# A nanobody against a Deinococcus PsbP-domain protein

A phenylalanine projects from a helix of the target, a PsbP C-terminal domain-containing protein from Deinococcus, beside a sheet and a loop bearing an aspartate. All structures and binding effects described here were computed, not measured.

Target: MKTETPALTTRLLRVPLLLAPLVLAPLAQAAGTVRVSDPKLPFSVTLPSSWVGVNFKDGLSGVSLASQAKSPAALMRFTFIPKQGKTLNLKSEFMGFEQAVRQGGATLKLVSEKPATYGGVGGLTHTYDLTQKGKTLRMQIWFGNGSKNFYNFQLTDQSSTFAKRQPQFTAALASVKFK

Starting nanobody: QVQLQESGGGLVQAGGSLRLSCAASGGLFGAYAMAWFRQAPGKAREFAAGINADGSSTDYEDSVKGRFTISRDNAKNTMYLQMNSLKPEDTAVYYCAARFNFWLPSDDPRELYHYWGKGTQVTVSS

Folding the sequences together gives this model.
């Protein structure tokens, strides 16, 4: 039984499997990774097997993982939303995100903005430092502008441990294949 | 950025029903948790009902539980509030609100809504 909250450290409990019955592709199970492929997902991705699946109950479609069951944990999310024929301006989407975070009372600093293409889908990556109530987080967010879907792939961790997790996120992003 | 517009308010007798709609534009509706807030005369705006991005989870303020039903149709970019068994105490301006789904520490899911409609008046006569 899994419960999500908006808290950064999240109310993550030991969750044996948050991923709905995903059909794993027969692709390589390299040591320490698993290939996630499911007919309901518009992509496949190779993820660290030591991370645990989480269900944040926020209603977003995709795959979400925590680096461990207990807080504090790094969070990795691969989510998507159908575009319904709309064309998106990715900078405008980041501006909306930034406004929302600041209205919530957090201090937000844009560390970098870089164009990035994964699996043939073009997008934009922002990295942020976010501070609220004495906690400092780093978020790396890729917004991908697919033909049918808007993609939001992100890694969030405490700023002090983010660099330890980032290579796993980079490898996952490099592994993405869109359907 | 999402823009929100409410409709469906009006005057209704106690015991009656109304259905409010909130049409969303300018953004990806399915990326947002949504809520209805209300503000009675002389009172602070308060949470009434909330719904997560795909509609699989809902939350209600105690005074409306069992009488109000929040729902959404992401294909139509619309959220609804079905209000049954209305009471004079339900008289308020009802606001549609949207929240970007992101991770912030210690945030209450009933708070921190970032986009707001202009509101629609509901008046319940006794």
């Amino acid at each position: 039984m899994k419960t999500e909250t908006p808290a950064l450290t999240t109310r993550l409990l030991r969750v044996p499997l948050l991923l709905a019955p995903l059909v794993l592709a027969p692709l390589a199970q390299a040591a320490g990774t698993v290939r996630v492929s499911d007919p309901k997902l518009p992509f496949s991705v190779t993820l660290p097997s030591s991370w645990v699946g989480v269900n944040f109950k926020d209603g977003l479609s995709g795959v979400s993982l925590a680096s461990q069951a207990k807080s504090p944990a790094a969070l990795m999310r691969f989510t998507f939303i159908p575009k319904q024929g709309k064309t998106l301006n990715l900078k405008s989407e980041f501006m909306g995100f930034e406004q929302a975070v600041r209205q919530g009372g957090a201090t937000l600093k844009l560390v970098s903005e870089k164009p990035a293409t994964y699996g043939g889908v073009g997008g934009l990556t922002h990295t942020y430092d976010l501070t609220q109530k004495g906690k400092t987080l780093r978020m790396q967010i890729w917004f991908g502008n697919g033909s049918k879907n808007f993609y939001n792939f992100q890694l969030t961790d405490q700023s002090s441990t983010f660099a330890k997790r980032q290579p796993q996120f980079t490898a996952a992003l490099a592994s993405v294949k869109f359907k | 950025q999402v823009q929100l517009q409410e409709s469906g308010g009006g005057l209704v007798q106690a015991g009656g029903s109304l259905r409010l709609s909130c049409a969303a534009s300018g953004g990806l509706f399915g990326a947002y948790a949504m809520a209805w807030f209300r503000q009675a005369p002389g009172k602070a705006r308060e949470f009434a009902a909330g719904i997560n991005a795909d509609g699989s989870s809902t939350d209600y303020e105690d005074s409306v539980k069992g009488r109000f039903t929040i729902s959404r149709d992401n294909a139509k970019n619309t959220m609804y509030l079905q209000m049954n068994s209305l009471k004079p105490e339900d008289t308020a301006v009802y606001y549609c609100a949207a929240r970007f789904n992101f991770w912030l520490p210690s945030d209450d899911p009933r708070e921190l809504y970032h986009y707001w409609g202009k509101g629609t008046q509901v008046t319940v006569s006794s």

Residues are numbered sequentially along each chain. Initially, the binder's Phe100 and Phe102, in CDR3, lay against the target's Phe97, while CDR2 met target residues Lys57 to Gly59. Each candidate carried changes to the reference, the best binder up to that point.

## Glycine 30 to lysine, asparagine 52 to serine, phenylalanine 102 to tyrosine

The predicted verdict was a severely impaired binder, with no reliable pose. In CDR1, Gly30 had grazed the target's Leu60 and Ile81, perhaps leaving little room for lysine. Asn52 had hydrogen-bonded to the target's Lys57 backbone, and Phe102 had met its Phe97. No single change could be blamed.

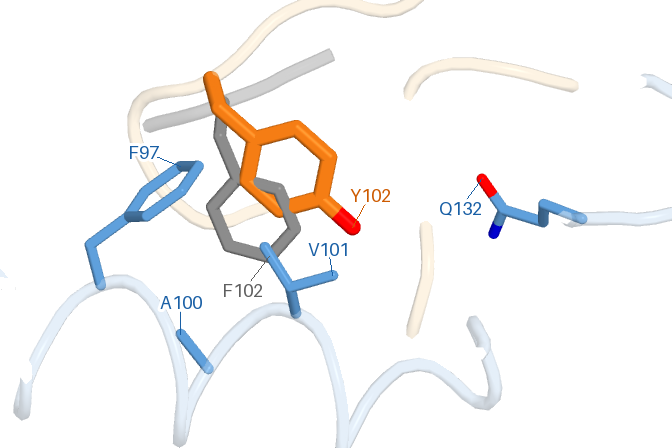
Phenylalanine 102 to tyrosine near target Phe97 and Val101, with the old side chain gray, the new orange and target residues blue. Only one of the repeated predictions is pictured each time, with dashes for its possible hydrogen bonds; some don't hold up in repeat predictions, and the text doesn't count them.

## Aspartate 54 to asparagine, phenylalanine 100 to tyrosine, phenylalanine 102 to tryptophan

The computed call was favorable, and this candidate became the reference. Asn54, whose amide can donate hydrogen bonds, gained one to the target's Gly59 backbone. Tyr100 kept the contact with target Phe97 and added Ala100, whereas Trp102 only brushed both. The gain plausibly came from the first two changes, although neither was isolated.

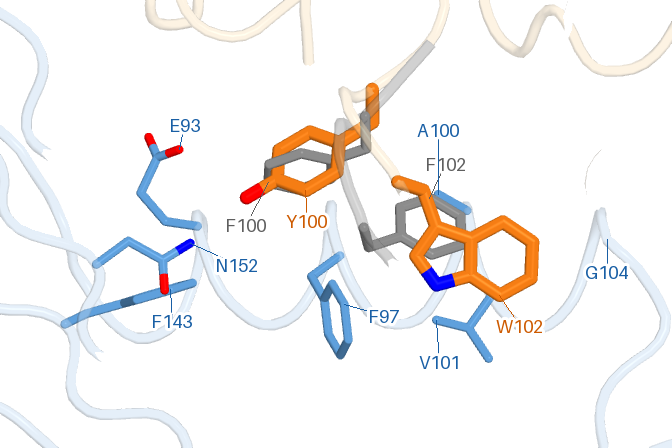
Phenylalanine 102 to tryptophan and phenylalanine 100 to tyrosine near target Phe97 and Ala100.

## Leucine 28 to alanine, glycine 30 to arginine, leucine 104 to glutamate

These changes badly hurt predicted binding and left no dependable pose. Leu28 had rested on the target's Leu88 and Phe150, and Leu104 on its Leu130 and Met139. Shrinking one leucine and charging the other probably sacrificed hydrophobic contact, while arginine may have crowded position 30.

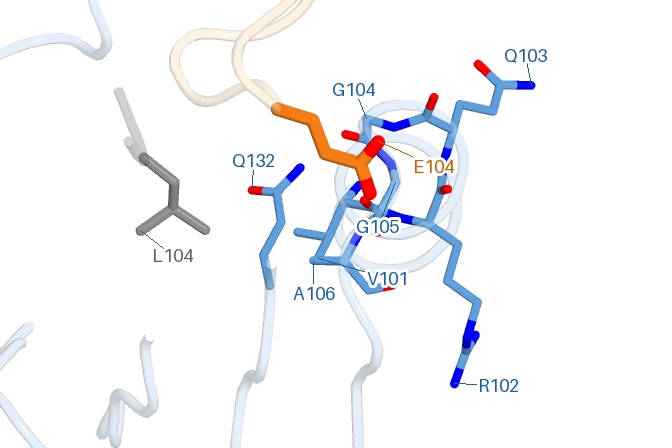
Leucine 104 to glutamate, laid onto the earlier pose, near target Val101 and Gln132.

## Tyrosine 100 to phenylalanine, proline 105 to isoleucine, serine 106 to leucine

The modelled grip loosened, and the pose moved. Phe100 still covered the target's Phe97 and Ala100, Ile105 skimmed its Thr156, and Leu106 reached its Gln132. These contacts did not explain the decline; removing proline's constraint may have altered the loop.

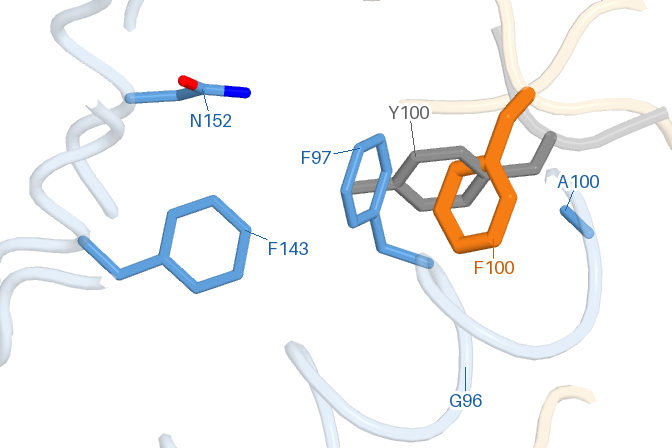
Tyrosine 100 to phenylalanine beside target Gly96, Phe97 and Ala100.

## Glycine 30 to asparagine, alanine 53 to glutamate, proline 105 to alanine

The prediction was a greatly impaired binder without a trustworthy pose. Ala53 had shared a backbone hydrogen bond with the target's Asp58, so glutamate risked bringing like charges together. Gly30 and Pro105 had made only marginal contacts but may have shaped their loops.

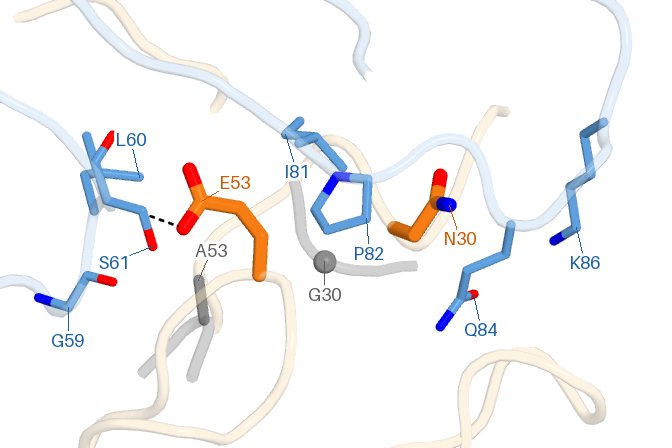
Alanine 53 to glutamate and glycine 30 to asparagine near target Gly59, Leu60 and Ile81.

## Glycine 30 to asparagine, serine 57 to arginine, aspartate 107 to tyrosine

The computed call was strongly unfavorable. Asn30 met the target's Ile81 and Tyr107 its Asp58, while Arg57 found no lasting partner. The binder shifted, losing hydrogen bonds to target Gly59 and Gln84, which the new contacts apparently could not offset.

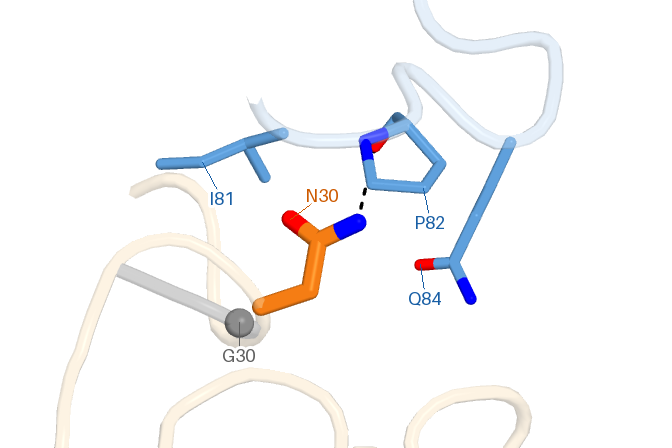
Glycine 30 to asparagine beside target Ile81, Pro82 and Gln84.

## Serine 57 to glycine, tyrosine 100 to aspartate, proline 105 to isoleucine

Predicted binding suffered heavily, and no credible pose emerged. Ser57 and Pro105 had scarcely engaged the target, but Tyr100 had covered its Phe97 and Ala100. A short, charged aspartate was probably ill suited to that nonpolar patch.

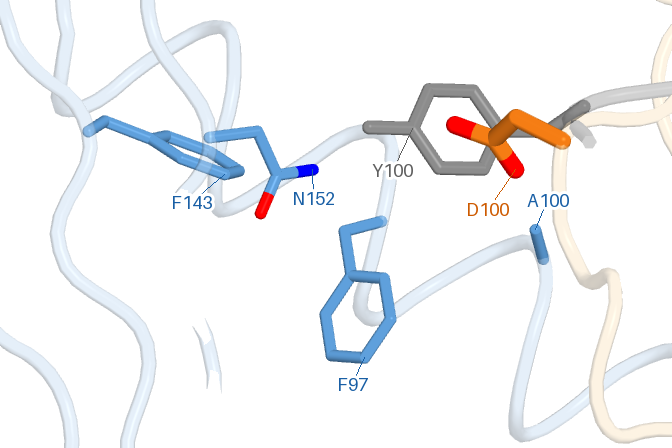
Tyrosine 100 to aspartate near target Phe97 and Ala100.

## Asparagine 101 to leucine, serine 106 to glycine, tyrosine 113 to leucine

The modelled grip tightened greatly, making this the reference. Asn101 had hydrogen-bonded to the target's Asp58 backbone; Leu101 instead lay against its Asp58 and Leu60 and bonded through the backbone to its Arg77. Gly106, previously a serine without steady contact, made a backbone hydrogen bond to target Asp58. Leu113 stayed clear.

In the rearranged pose, Trp102 hydrogen-bonded to the target's Thr79 and lay on the sheet at Ile81, Phe143 and Asn152. A nonpolar leucine and a flexible glycine may together have let CDR3 settle there.

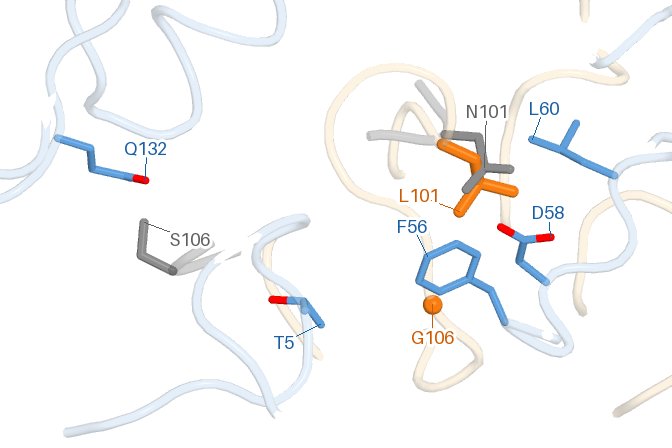
Asparagine 101 to leucine and serine 106 to glycine near target Phe56, Asp58 and Leu60.

## Tryptophan 102 to isoleucine, histidine 114 to leucine

The predicted verdict was a much impaired binder. Ile102 left the sheet for the target's Phe97 and Val101, and Leu114 lost the histidine's contact with target Ala100. As the pose changed, Leu101 lost its bond to target Arg77. Hydrophobicity alone seemed insufficient to hold position 102 on the sheet.

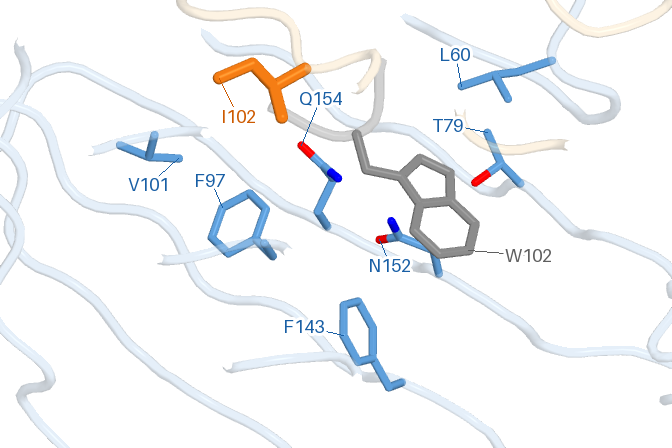
Tryptophan 102 to isoleucine among target Thr79, Phe97, Val101 and Phe143.

## Proline 109 to leucine, leucine 112 to aspartate

The computed call was favorable, and both changes joined the reference. Neither new residue touched the target steadily, and Leu112 had only grazed its Thr5. The contacts offered no explanation for the gain.

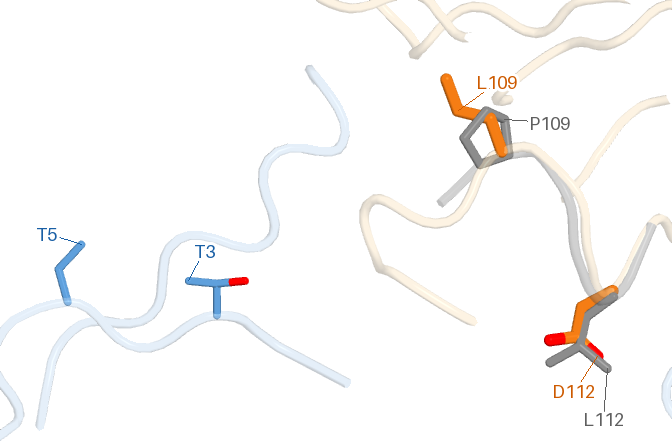
Leucine 112 to aspartate and proline 109 to leucine, with target Thr3 and Thr5.

## Tyrosine 100 to leucine, glycine 106 to leucine

This pair hurt predicted binding. Leu100 preserved contact with the target's Phe97 and Ala100, but Leu106 lost glycine's bond to its Asp58. Bonds from Leu101 to target Arg77 and Trp102 to target Thr79 also disappeared, suggesting that bulk at position 106 disturbed the loop.

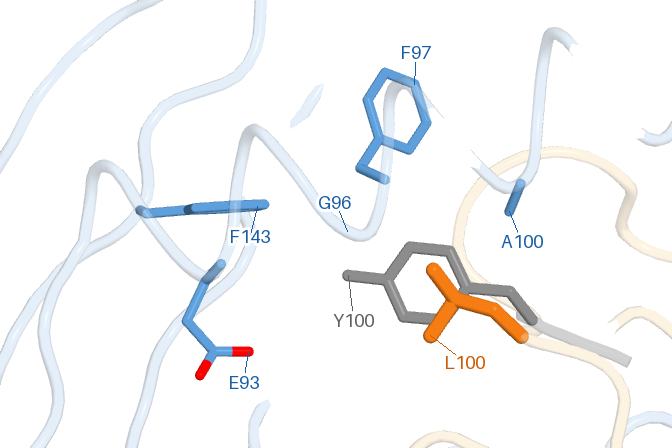
Tyrosine 100 to leucine beside target Phe97 and Ala100.

## Tyrosine 100 to aspartate, tryptophan 102 to lysine

The modelled grip weakened. Lys102 formed a salt bridge with the target's Glu93, but Asp100 sat close to that same negative charge. The new ion pair apparently could not repay both this repulsion and the loss of two aromatic side chains.

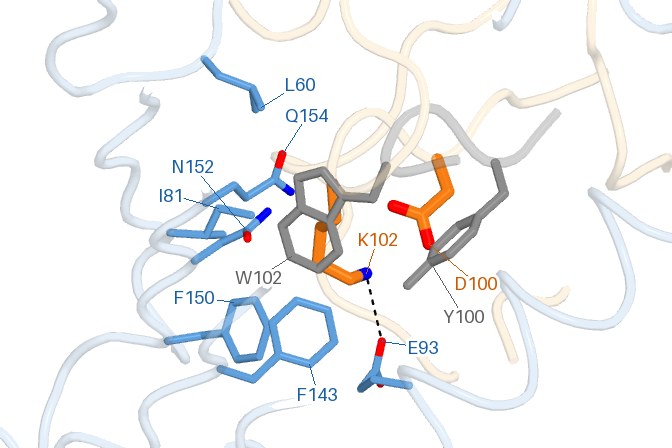
Tryptophan 102 to lysine and tyrosine 100 to aspartate near target Glu93, Phe143 and Phe150.

## Asparagine 52 to glutamine, leucine 101 to glutamine

The prediction was an impaired binder. Gln52 and Gln101 gained hydrogen bonds to the target's Lys57 and Asp58 backbones, respectively. However, backbone bonds from the binder's positions 53, 101 and 107 to target Asp58, Arg77 and Phe56 vanished, probably a poor exchange.

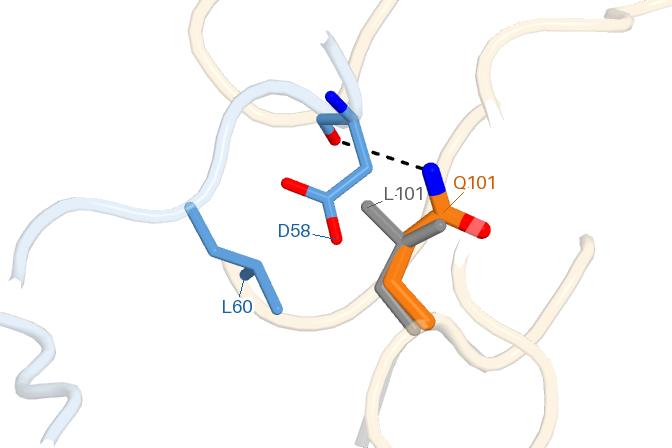
Leucine 101 to glutamine beside target Asp58 and Leu60.

## Asparagine 54 to aspartate, tryptophan 102 to phenylalanine

The computed call was neutral, so the reference stood. Asp54 touched the target's Gly59 as asparagine had. Phe102 could not hydrogen-bond to target Thr79, but covered the same sheet and added Leu60 and Phe150. Aromatic packing appeared able to compensate for that bond.

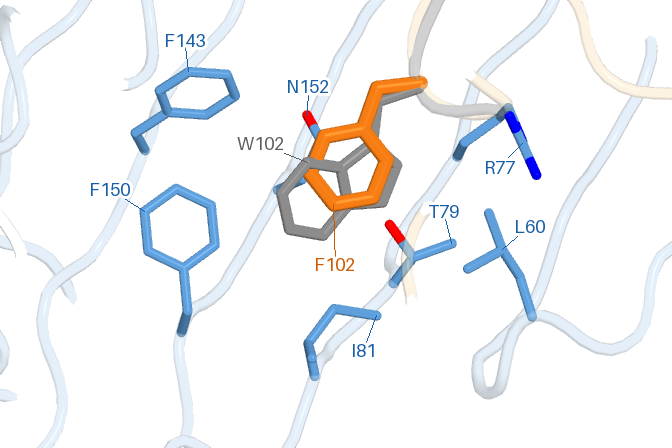
Tryptophan 102 to phenylalanine among target Leu60, Thr79, Ile81 and Phe143.

## Tryptophan 102 to asparagine, tryptophan 103 to leucine, tyrosine 115 to isoleucine

These changes neither helped nor hurt predicted binding and were not kept. Asn102 moved to the target's Phe97, while Leu103 left tryptophan's place near that residue for the sheet at Arg77, Thr79 and Asn152. Ile115 lost tyrosine's hold on the target helix. The shifted pose may have compensated through new hydrogen bonds to target Gln84 and Glu93.

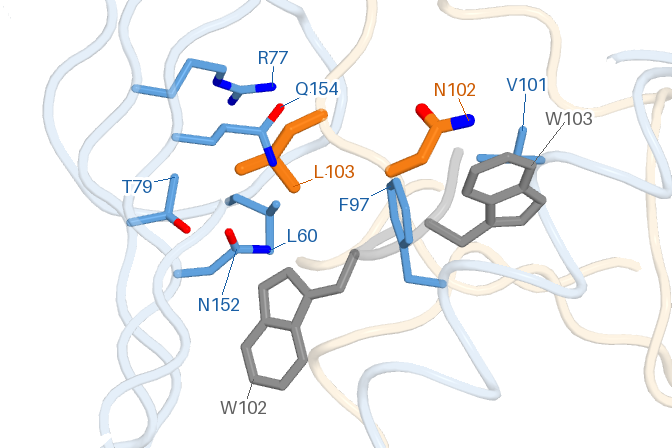
Tryptophan 103 to leucine and tryptophan 102 to asparagine near target Arg77, Thr79 and Phe97, with the old binder laid onto the new pose.

## Glycine 30 to tryptophan, alanine 31 to phenylalanine, asparagine 54 to histidine

The modelled grip loosened drastically, leaving no convincing pose. Gly30 and Ala31 had skimmed the target's Leu60 and Ile81, and Asn54 had rested on its Gly59. Two large rings in CDR1 probably could not be accommodated.

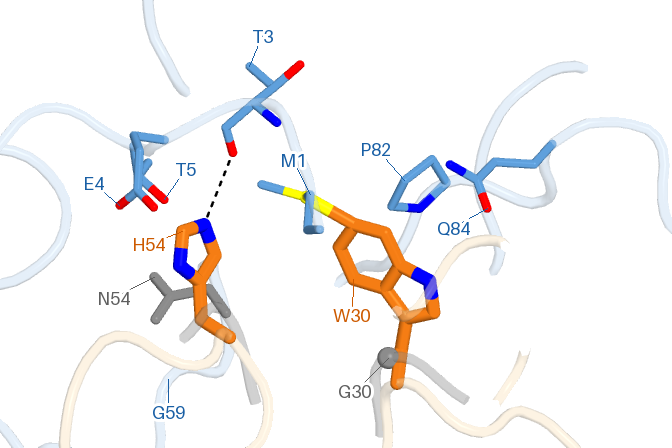
Glycine 30 to tryptophan and asparagine 54 to histidine near target Gly59, Pro82 and Gln84.

## What the target wanted

The best design was the candidate that introduced proline 109 to leucine and leucine 112 to aspartate. It also retained Asn54, Tyr100, Leu101, Trp102, Gly106 and Leu113, and was predicted to bind far better than the start, with a confidently modelled interface.

Final nanobody: QVQLQESGGGLVQAGGSLRLSCAASGGLFGAYAMAWFRQAPGKAREFAAGINANGSSTDYEDSVKGRFTISRDNAKNTMYLQMNSLKPEDTAVYYCAARYLWWLPGDDLREDLHYWGKGTQVTVSS

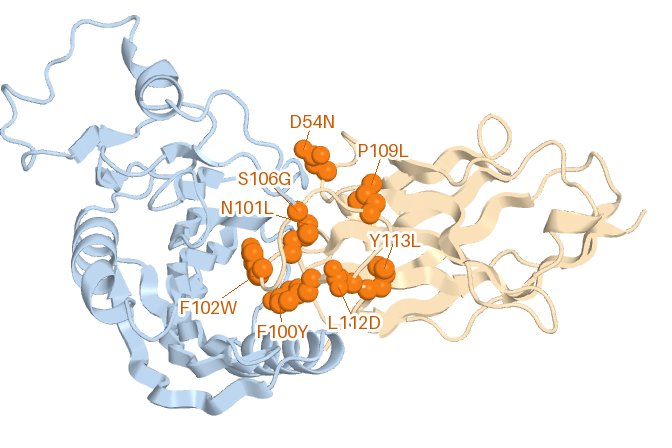
The final complex, with the target pale blue, the binder pale orange and side chains differing from the start as orange spheres.

The predictions favored a largely hydrophobic CDR3 spanning helix and sheet: tyrosine at 100 against target Phe97, leucine at 101 against target Leu60, and tryptophan or phenylalanine at 102 over target Ile81 and Phe143. Trp103 covered target Val101, Leu130 and Met139, and Tyr115 held the helix, although a different pose did as well without these two or an aromatic 102. Ala53, Gly106 and Asp107 secured the target's Phe56 to Asp58 loop through backbone hydrogen bonds, while Leu28 met its Leu88 and Phe150.

With the caution that changes always came in groups, the predictions argued against replacing the binder's Gly30 or Pro105, placing bulk at 106, or putting a negative charge at 100, near the target's Glu93.